# Side-chain swaps in a minibinder against a bacterial DUF3168 domain-containing protein

The target is a bacterial DUF3168 domain-containing protein.

Target sequence: MIGKVIYGRLSAEPTVIAIVGQKIYPDLTPQDVQYPFCVYTIVNSLPVDYKDGQSNLEEVQFQIDCYTQNYDTTQELANNIRNSLDRFVGSVNGVEVQTIKYMSSDSQVYNPTLNVYWMSIDFMARMKR

Starting minibinder: NNRWRRGKMKIEVTLSSGEKEEFEITYKQRGEKLPWFMGKNYPKSEEAAYLFILELAKQFGINLSDISEEDLKKEAKKILENVKKAKQ

This is the structural model for those sequences.
């Protein structure tokens, strides 16, 4: 369910929308989607045990991949996504988030056939199931 | 191994002069049409770009038999032009 939070936050963030519009996709892009866009992927999800019965919490690792045709734009998009999600607390689309933590970013790389840059950003979220 | 993490490999080409160029390829291990990307080492000539395409196809199991040599040379030129315009 973290996907509803990711999409809800990013599709409402003006600095992200200015770059990708509504092109924020789970797992894979549709056929023939034009750059720029983002893809988000849930990497891992583990339950959190509590003494007081708060066993409905999960820690979720997710990754966001940024694809644009400009080096500086890709860096900017990644930074804007980080600022939108890092340390977020709240409810989005009926999903309660205790926190989202920025974990790391991979180096930006380039495909010269497609003239596209790629950068990945990793996060961890603690959320209610 | 996290299958959503980047994979890496090296591609080396040997030019007609005997000079060698080596490229580091980063790839996503799942779900992309074109799964490969380059870091900072790029082909420096059309010959290097052409040989890079051939070796890349070999490494990824891409069949080039239906593509003319002329079209492959056009693709090599496109790679070189894009690399010259690109920021690192």
């Amino acid at each position: 369910m973290i996907g509803k939070v990711i999409y809800g936050r990013l599709s409402a963030e003006p600095t992200v929308i200015a770059i990708v519009g509504q092109k924020i996709y789970p797992d894979l892009t549709p056929q023939d989607v034009q750059y720029p866009f983002c893809v988000y992927t849930i990497v891992n999800s583990l339950p959190v045990d509590y003494k007081d019965g708060q066993s409905n919490l999960e820690e979720v690792q997710f990754q966001i991949d940024c694809y644009t045709q400009n080096y500086d734009t890709t860096q900017e998009l990644a930074n804007n996504i980080r600022n939108s999600l890092d340390r977020f607390v709240g409810s989005v689309n009926g999903v309660e988030v205790q926190t989202i933590k920025y974990m790391s970013s991979d180096s930006q790389v380039y495909n010269p056939t497609l003239n596209v840059y790629w950068m990945s950003i990793d996060f961890m979220a603690r959320m209610k199931r | 191994n996290n299958r959503w993490r980047r994979g890496k490999m090296k591609i080396e080409v040997t030019l007609s002069s005997g000079e060698k160029e080596e490229f580091e390829i980063t790839y996503k291990q799942r779900g992309e049409k074109l799964p490969w990307f380059m870091g900072k080492n790029y082909p420096k000539s059309e010959e290097a770009a052409y040989l890079f395409i051939l070796e890349l196809a070999k490494q990824f199991g891409i069949n080039l038999s239906d593509i003319s040599e002329e079209d492959l040379k056009k693709e090599a030129k496109k790679i070189l032009e894009n690399v010259k315009k690109a920021k690192q």

All structures and outcomes here are a model's predictions, plausible but untested by experiment.

## Phenylalanine 37 to glycine

The binder's strand residue Phe37, which packs against target Tyr67, Val109, Tyr110, Asn111, Val116 and Trp118, becomes glycine. In the model, this appears to enhance binding greatly, giving the best design so far. Gly37 only grazes the target, but the binder shifts. Its Arg6 trades contacts with target Ser107 and Trp118 for bonds to Ser120 and Asp122, and its Lys28 gains a hydrogen bond to target Gln63. The ring may have obstructed a better fit.

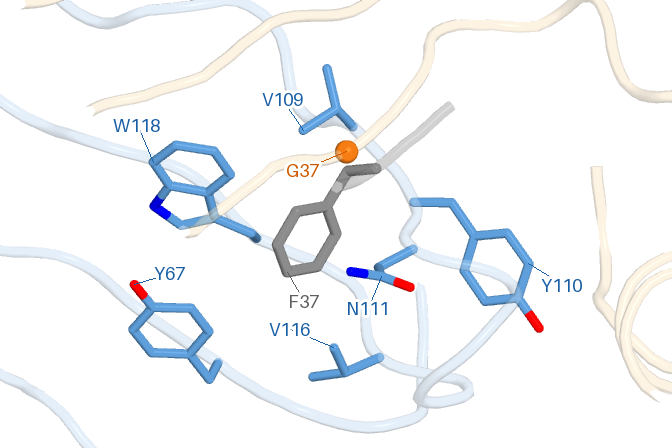
Phenylalanine 37 to glycine near target Tyr67, Tyr110 and Trp118, with the old side chain gray, the new one orange and target residues blue. In every panel, a dashed line is a polar contact in that particular model; a bond that most other predictions lack is treated as absent in the text.

## Glutamate 32 to isoleucine, glycine 37 to phenylalanine

The binder's loop residue Glu32 has no steady target contact, and Gly37 has only light ones. After both swaps, the binder is expected to lose affinity, so neither is kept. Ile32 makes no steady contact, and the restored ring merely brushes target Val109 and Tyr110. The pose shifts, breaking salt bridges from binder Arg6 and Arg30 to target Asp122 and Asp27. Bulk at 37 is again a suspect, though Ile32 may contribute.

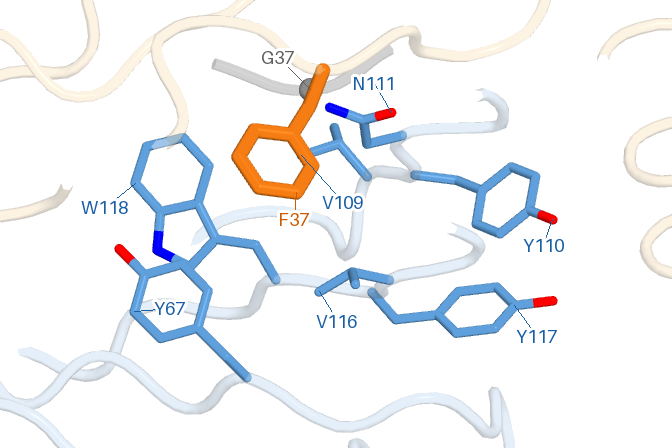
Glycine 37 to phenylalanine near target Val109, Tyr110 and Trp118.

## Tryptophan 4 to asparagine, threonine 26 to tryptophan

The binder's loop residue Trp4 rests on target Thr41, and its strand residue Thr26 on Val109. The double variant is a stronger predicted binder and becomes the best design so far. Asn4 skims target Gln63, while Trp26 offers Val109 a broader nonpolar face. Binder Arg6 returns to target Ser107 and Trp118, and binder Pro35 gains packing on target Tyr67. Neither swap can be credited separately.

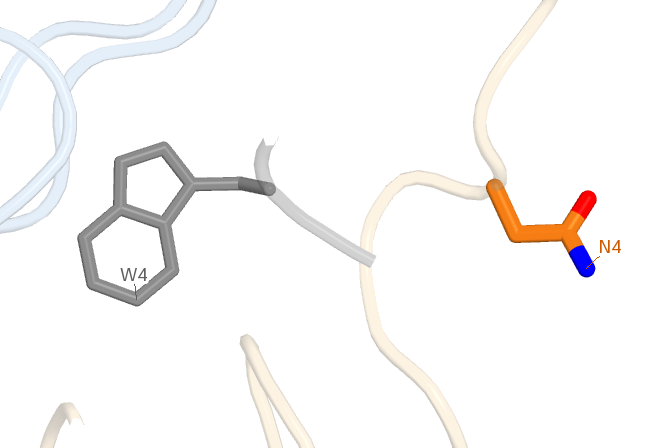
Tryptophan 4 to asparagine, with the old binder laid onto the new pose.

## Tryptophan 36 to leucine

Binder Trp36, in a strand, forms a backbone hydrogen bond with target Asn111 and covers Asn111, Pro112 and Thr113. With leucine there, the modeled complex weakens sharply, and Trp36 stays. Leu36 keeps the hydrogen bond but loses the packing, suggesting that this stretch of target needs a broad ring.

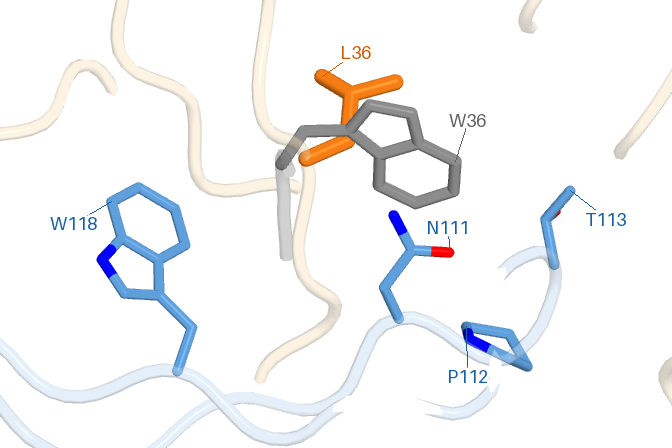
Tryptophan 36 to leucine beside target Asn111, Pro112 and Thr113.

## Lysine 28 to methionine

The binder's loop residue Lys28 forms a salt bridge with target Asp65, hydrogen-bonds to Gln63 and lies against Trp118. Relative to the best design so far, methionine greatly weakens the predicted association and is dropped. Only the Trp118 packing survives. Methionine mimics lysine's nonpolar stem but lacks the charged tip, which probably matters here.

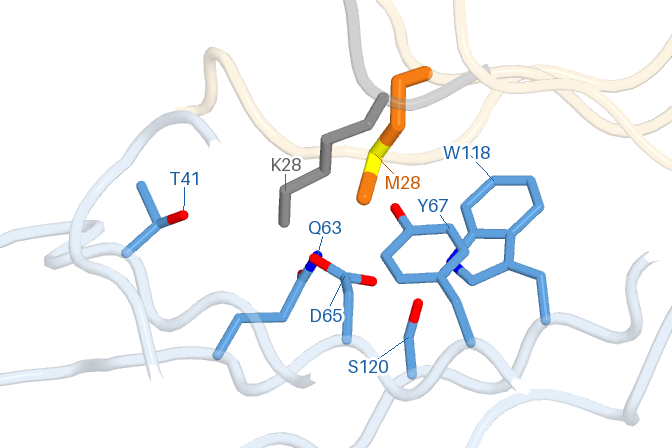
Lysine 28 to methionine near target Gln63, Asp65 and Trp118.

## Tryptophan 36 to phenylalanine, alanine 86 to valine

Binder Trp36 spans target Asn111 to Thr113, and the helix residue Ala86 touches target Tyr110. Modeled together, the swaps appear to impair binding severely and are discarded. Phe36 keeps Asn111 and Pro112 but misses Thr113, while Val86 still meets Tyr110. The smaller ring may cover too little, although valine could share the blame.

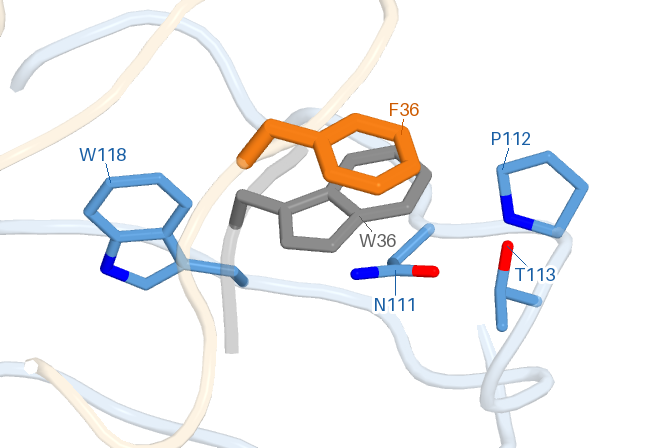
Tryptophan 36 to phenylalanine beside target Asn111, Pro112 and Thr113.

## Lysine 28 to leucine

Leucine replaces binder Lys28, the partner of target Gln63, Asp65 and Trp118. After this swap, predicted affinity falls, and lysine stays. Leu28 packs on Trp118 alone, again suggesting that nonpolar contact cannot replace the polar bonds.

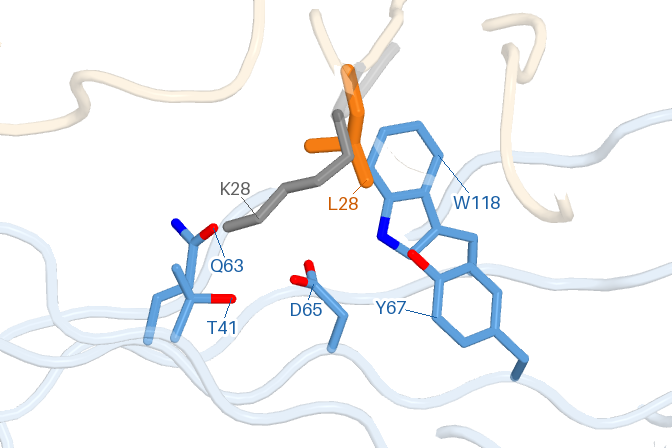
Lysine 28 to leucine near target Gln63, Asp65 and Trp118.

## Lysine 28 to valine

The same binder lysine, bonded to target Gln63 and Asp65, becomes a short, branched valine. This variant is a weaker predicted binder than the best design so far and is set aside. Val28 and binder Pro35 both touch target Trp118, but the polar bonds are gone. The contacts do not explain why methionine fares worse than valine or leucine.

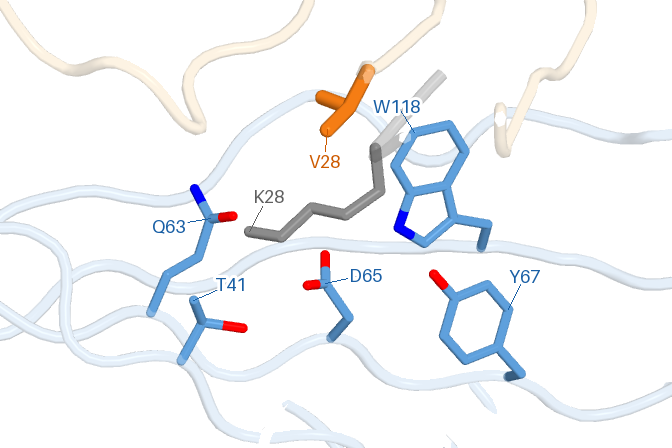
Lysine 28 to valine near target Gln63, Asp65 and Trp118.

## Arginine 6 to leucine, alanine 86 to glutamate

The binder's loop residue Arg6 forms a salt bridge with target Asp106, hydrogen-bonds to the Ser107 backbone and packs on Val109 and Trp118. Binder Ala86 meets target Tyr110. Owing to these swaps, the modeled complex weakens greatly, and both are rejected. Leu6 touches Asp106 and Trp118 without polar bonds. Glu86 adds a hydrogen bond to target Tyr117, but binder Val83 loses target Pro112. Losing the arginine's charge is a likely cost.

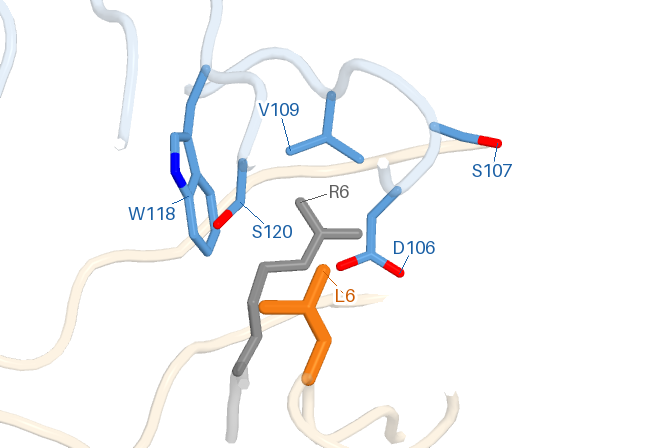
Arginine 6 to leucine near target Asp106, Ser107 and Trp118.

## Proline 35 to tryptophan

The binder's strand residue Pro35 nestles among target Tyr35, Tyr67, Leu114 and Val116. Relative to the best design so far, tryptophan weakens the predicted association and is not kept. Trp35 packs on target Phe37 and Tyr67 instead, and binder Arg6 loses its Ser107 hydrogen bond and some packing. The large ring probably fits this nonpolar patch poorly.

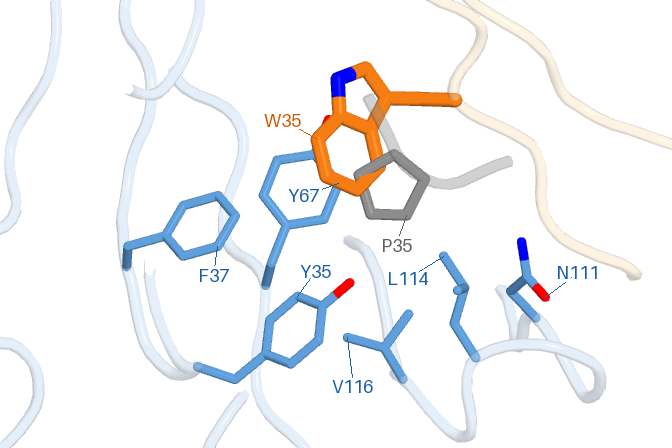
Proline 35 to tryptophan among target Tyr35, Phe37, Tyr67, Leu114 and Val116.

## Arginine 6 to methionine, isoleucine 79 to valine

Binder Arg6 bonds to target Asp106 and Ser107, while the helix residue Ile79 rests on target Pro112. In the model, the paired swaps appear to impair binding greatly, so they are dropped. Val79 keeps Pro112 and adds Thr113. Met6, like leucine, packs without polar bonds, again pointing to a need for arginine.

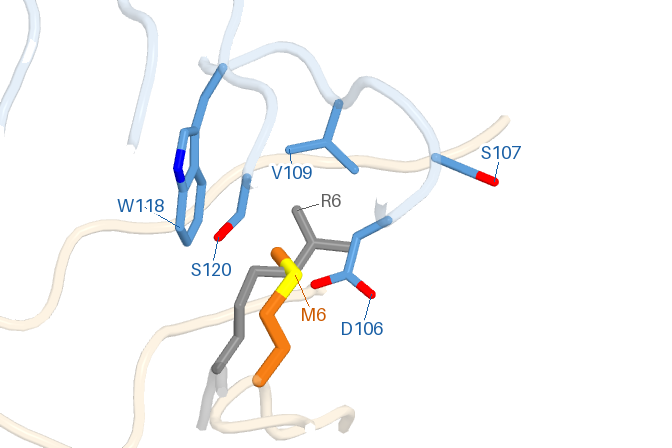
Arginine 6 to methionine near target Asp106, Ser107 and Trp118.

## Tryptophan 26 to proline, asparagine 82 to glutamine

Binder Trp26 covers target Val109. The binder's helix residue Asn82 hydrogen-bonds with target Tyr110 and the Pro112 backbone, and touches Asn115. After both swaps, predicted affinity drops steeply, and neither is kept. The model cannot place this binder reliably, so new contacts are unknown. Proline may disrupt the strand, or the longer glutamine may misplace its amide.

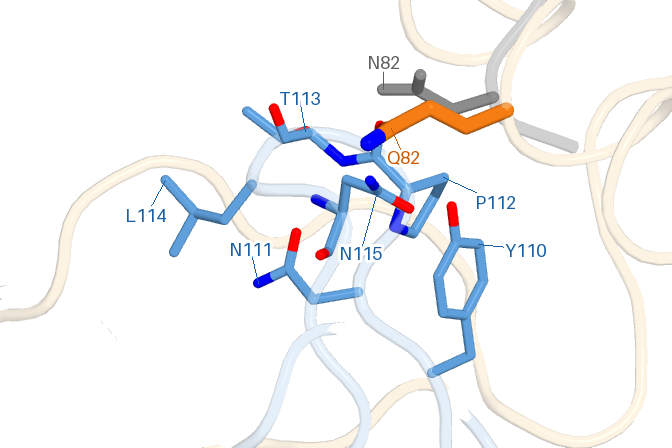
Asparagine 82 to glutamine, laid onto the earlier pose near target Tyr110, Pro112 and Asn115.

## Tryptophan 36 to threonine, asparagine 82 to phenylalanine

Binder Trp36 and Asn82 both pack on target Pro112 and form hydrogen bonds around it. This variant is a far weaker predicted binder and is discarded. Its position on the target is too uncertain to assign contacts. Removing both the broad ring and the amide plausibly undoes the grip on this loop.

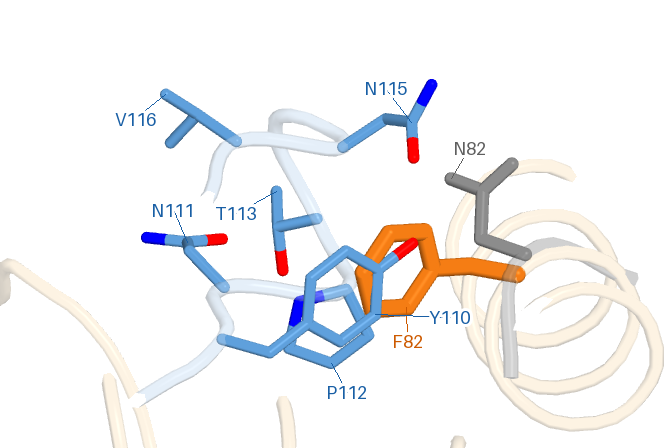
Asparagine 82 to phenylalanine, laid onto the earlier pose near target Tyr110, Pro112 and Asn115.

## Asparagine 2 to valine, tyrosine 27 to methionine

The binder's loop residue Asn2 has no steady contact, and its strand residue Tyr27 grazes target Trp118. With both swaps, the modeled complex weakens greatly, so both are rejected. Val2 brushes target Val43 and Gln61, and Met27 still grazes Trp118. The binder shifts, and its Lys28 loses the bond to target Gln63, but these changes hardly explain so large a loss.

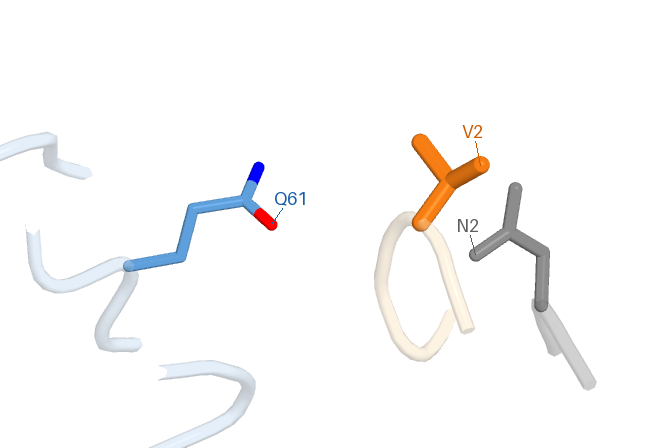
Asparagine 2 to valine near target Gln61, with the old binder laid onto the new pose.

## Lysine 28 to tyrosine, glutamate 75 to histidine

Binder Lys28 pairs with target Asp65 and Gln63, while the helix residue Glu75 skims target Thr113. Relative to the best design so far, the swaps greatly weaken the predicted association and are dropped. Tyr28 hydrogen-bonds to target Gln63 and Ser120 and packs on Trp118, while His75 has no steady contact. The salt bridge is missing again, suggesting that hydrogen bonds cannot replace it, though histidine may also matter.

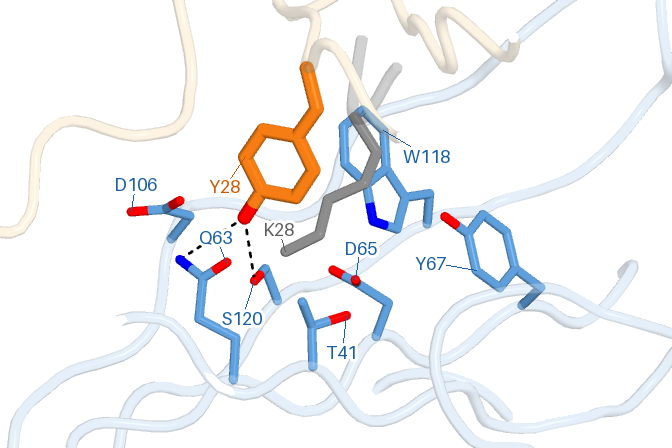
Lysine 28 to tyrosine near target Gln63, Asp65, Trp118 and Ser120.

## Tryptophan 26 to phenylalanine, isoleucine 79 to valine

Binder Trp26 lies on target Val109, and Ile79 on target Pro112. Modeled together, the swaps appear to enhance binding, and both are kept. The smaller side chains retain the same partners, so contacts do not explain the gain. Val79 is tolerated here, which suggests that Met6 drove the earlier loss in their shared design.

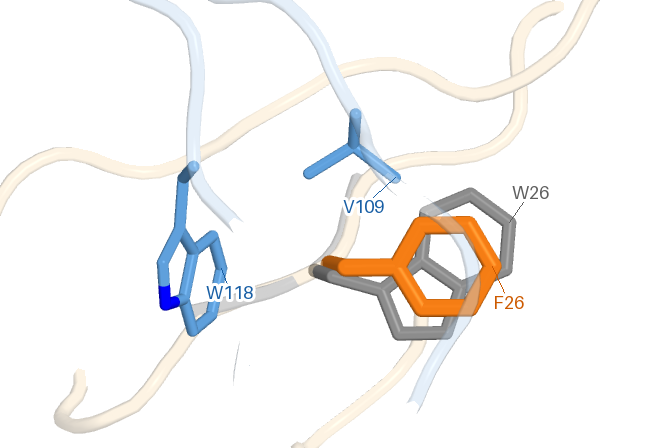
Tryptophan 26 to phenylalanine near target Val109 and Trp118.

## What the target wants from a binder

The best design overall carries Asn4, Phe26, Gly37 and Val79. It has a confidently modeled interface and is predicted to bind far better than the starting design.

Final minibinder: NNRNRRGKMKIEVTLSSGEKEEFEIFYKQRGEKLPWGMGKNYPKSEEAAYLFILELAKQFGINLSDISEEDLKKEAKKVLENVKKAKQ

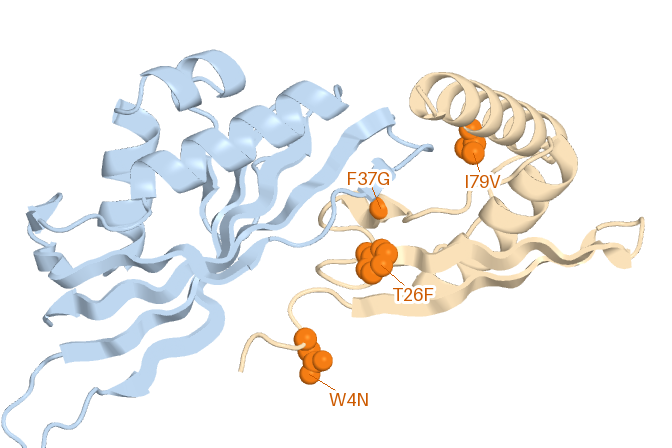
The final complex, with the target pale blue, the binder pale orange and side chains that differ from the start as orange spheres.

The predictions favor positive charges facing the target's aspartates: binder Lys28 at Asp65, and binder Arg6 at Asp106, joined in the final model by Arg5 at Asp106 and Asp122. They also favor enclosing target Pro112 with the binder's broad Trp36, polar Asn82 and compact Val79 and Val83, supported by backbone hydrogen bonds from binder Trp36 and Met38 to target Asn111 and Tyr110. Elsewhere on the binder, they favor glycine at 37, proline at 35 against the patch around target Tyr67, and an aromatic ring at 26 over target Val109.

The changes to avoid, as modeled, are uncharged residues at binder positions 6 and 28, smaller side chains at 36, and bulky rings at 35 or 37. Replacing Asn82 also looks risky, although it is only tested alongside other swaps.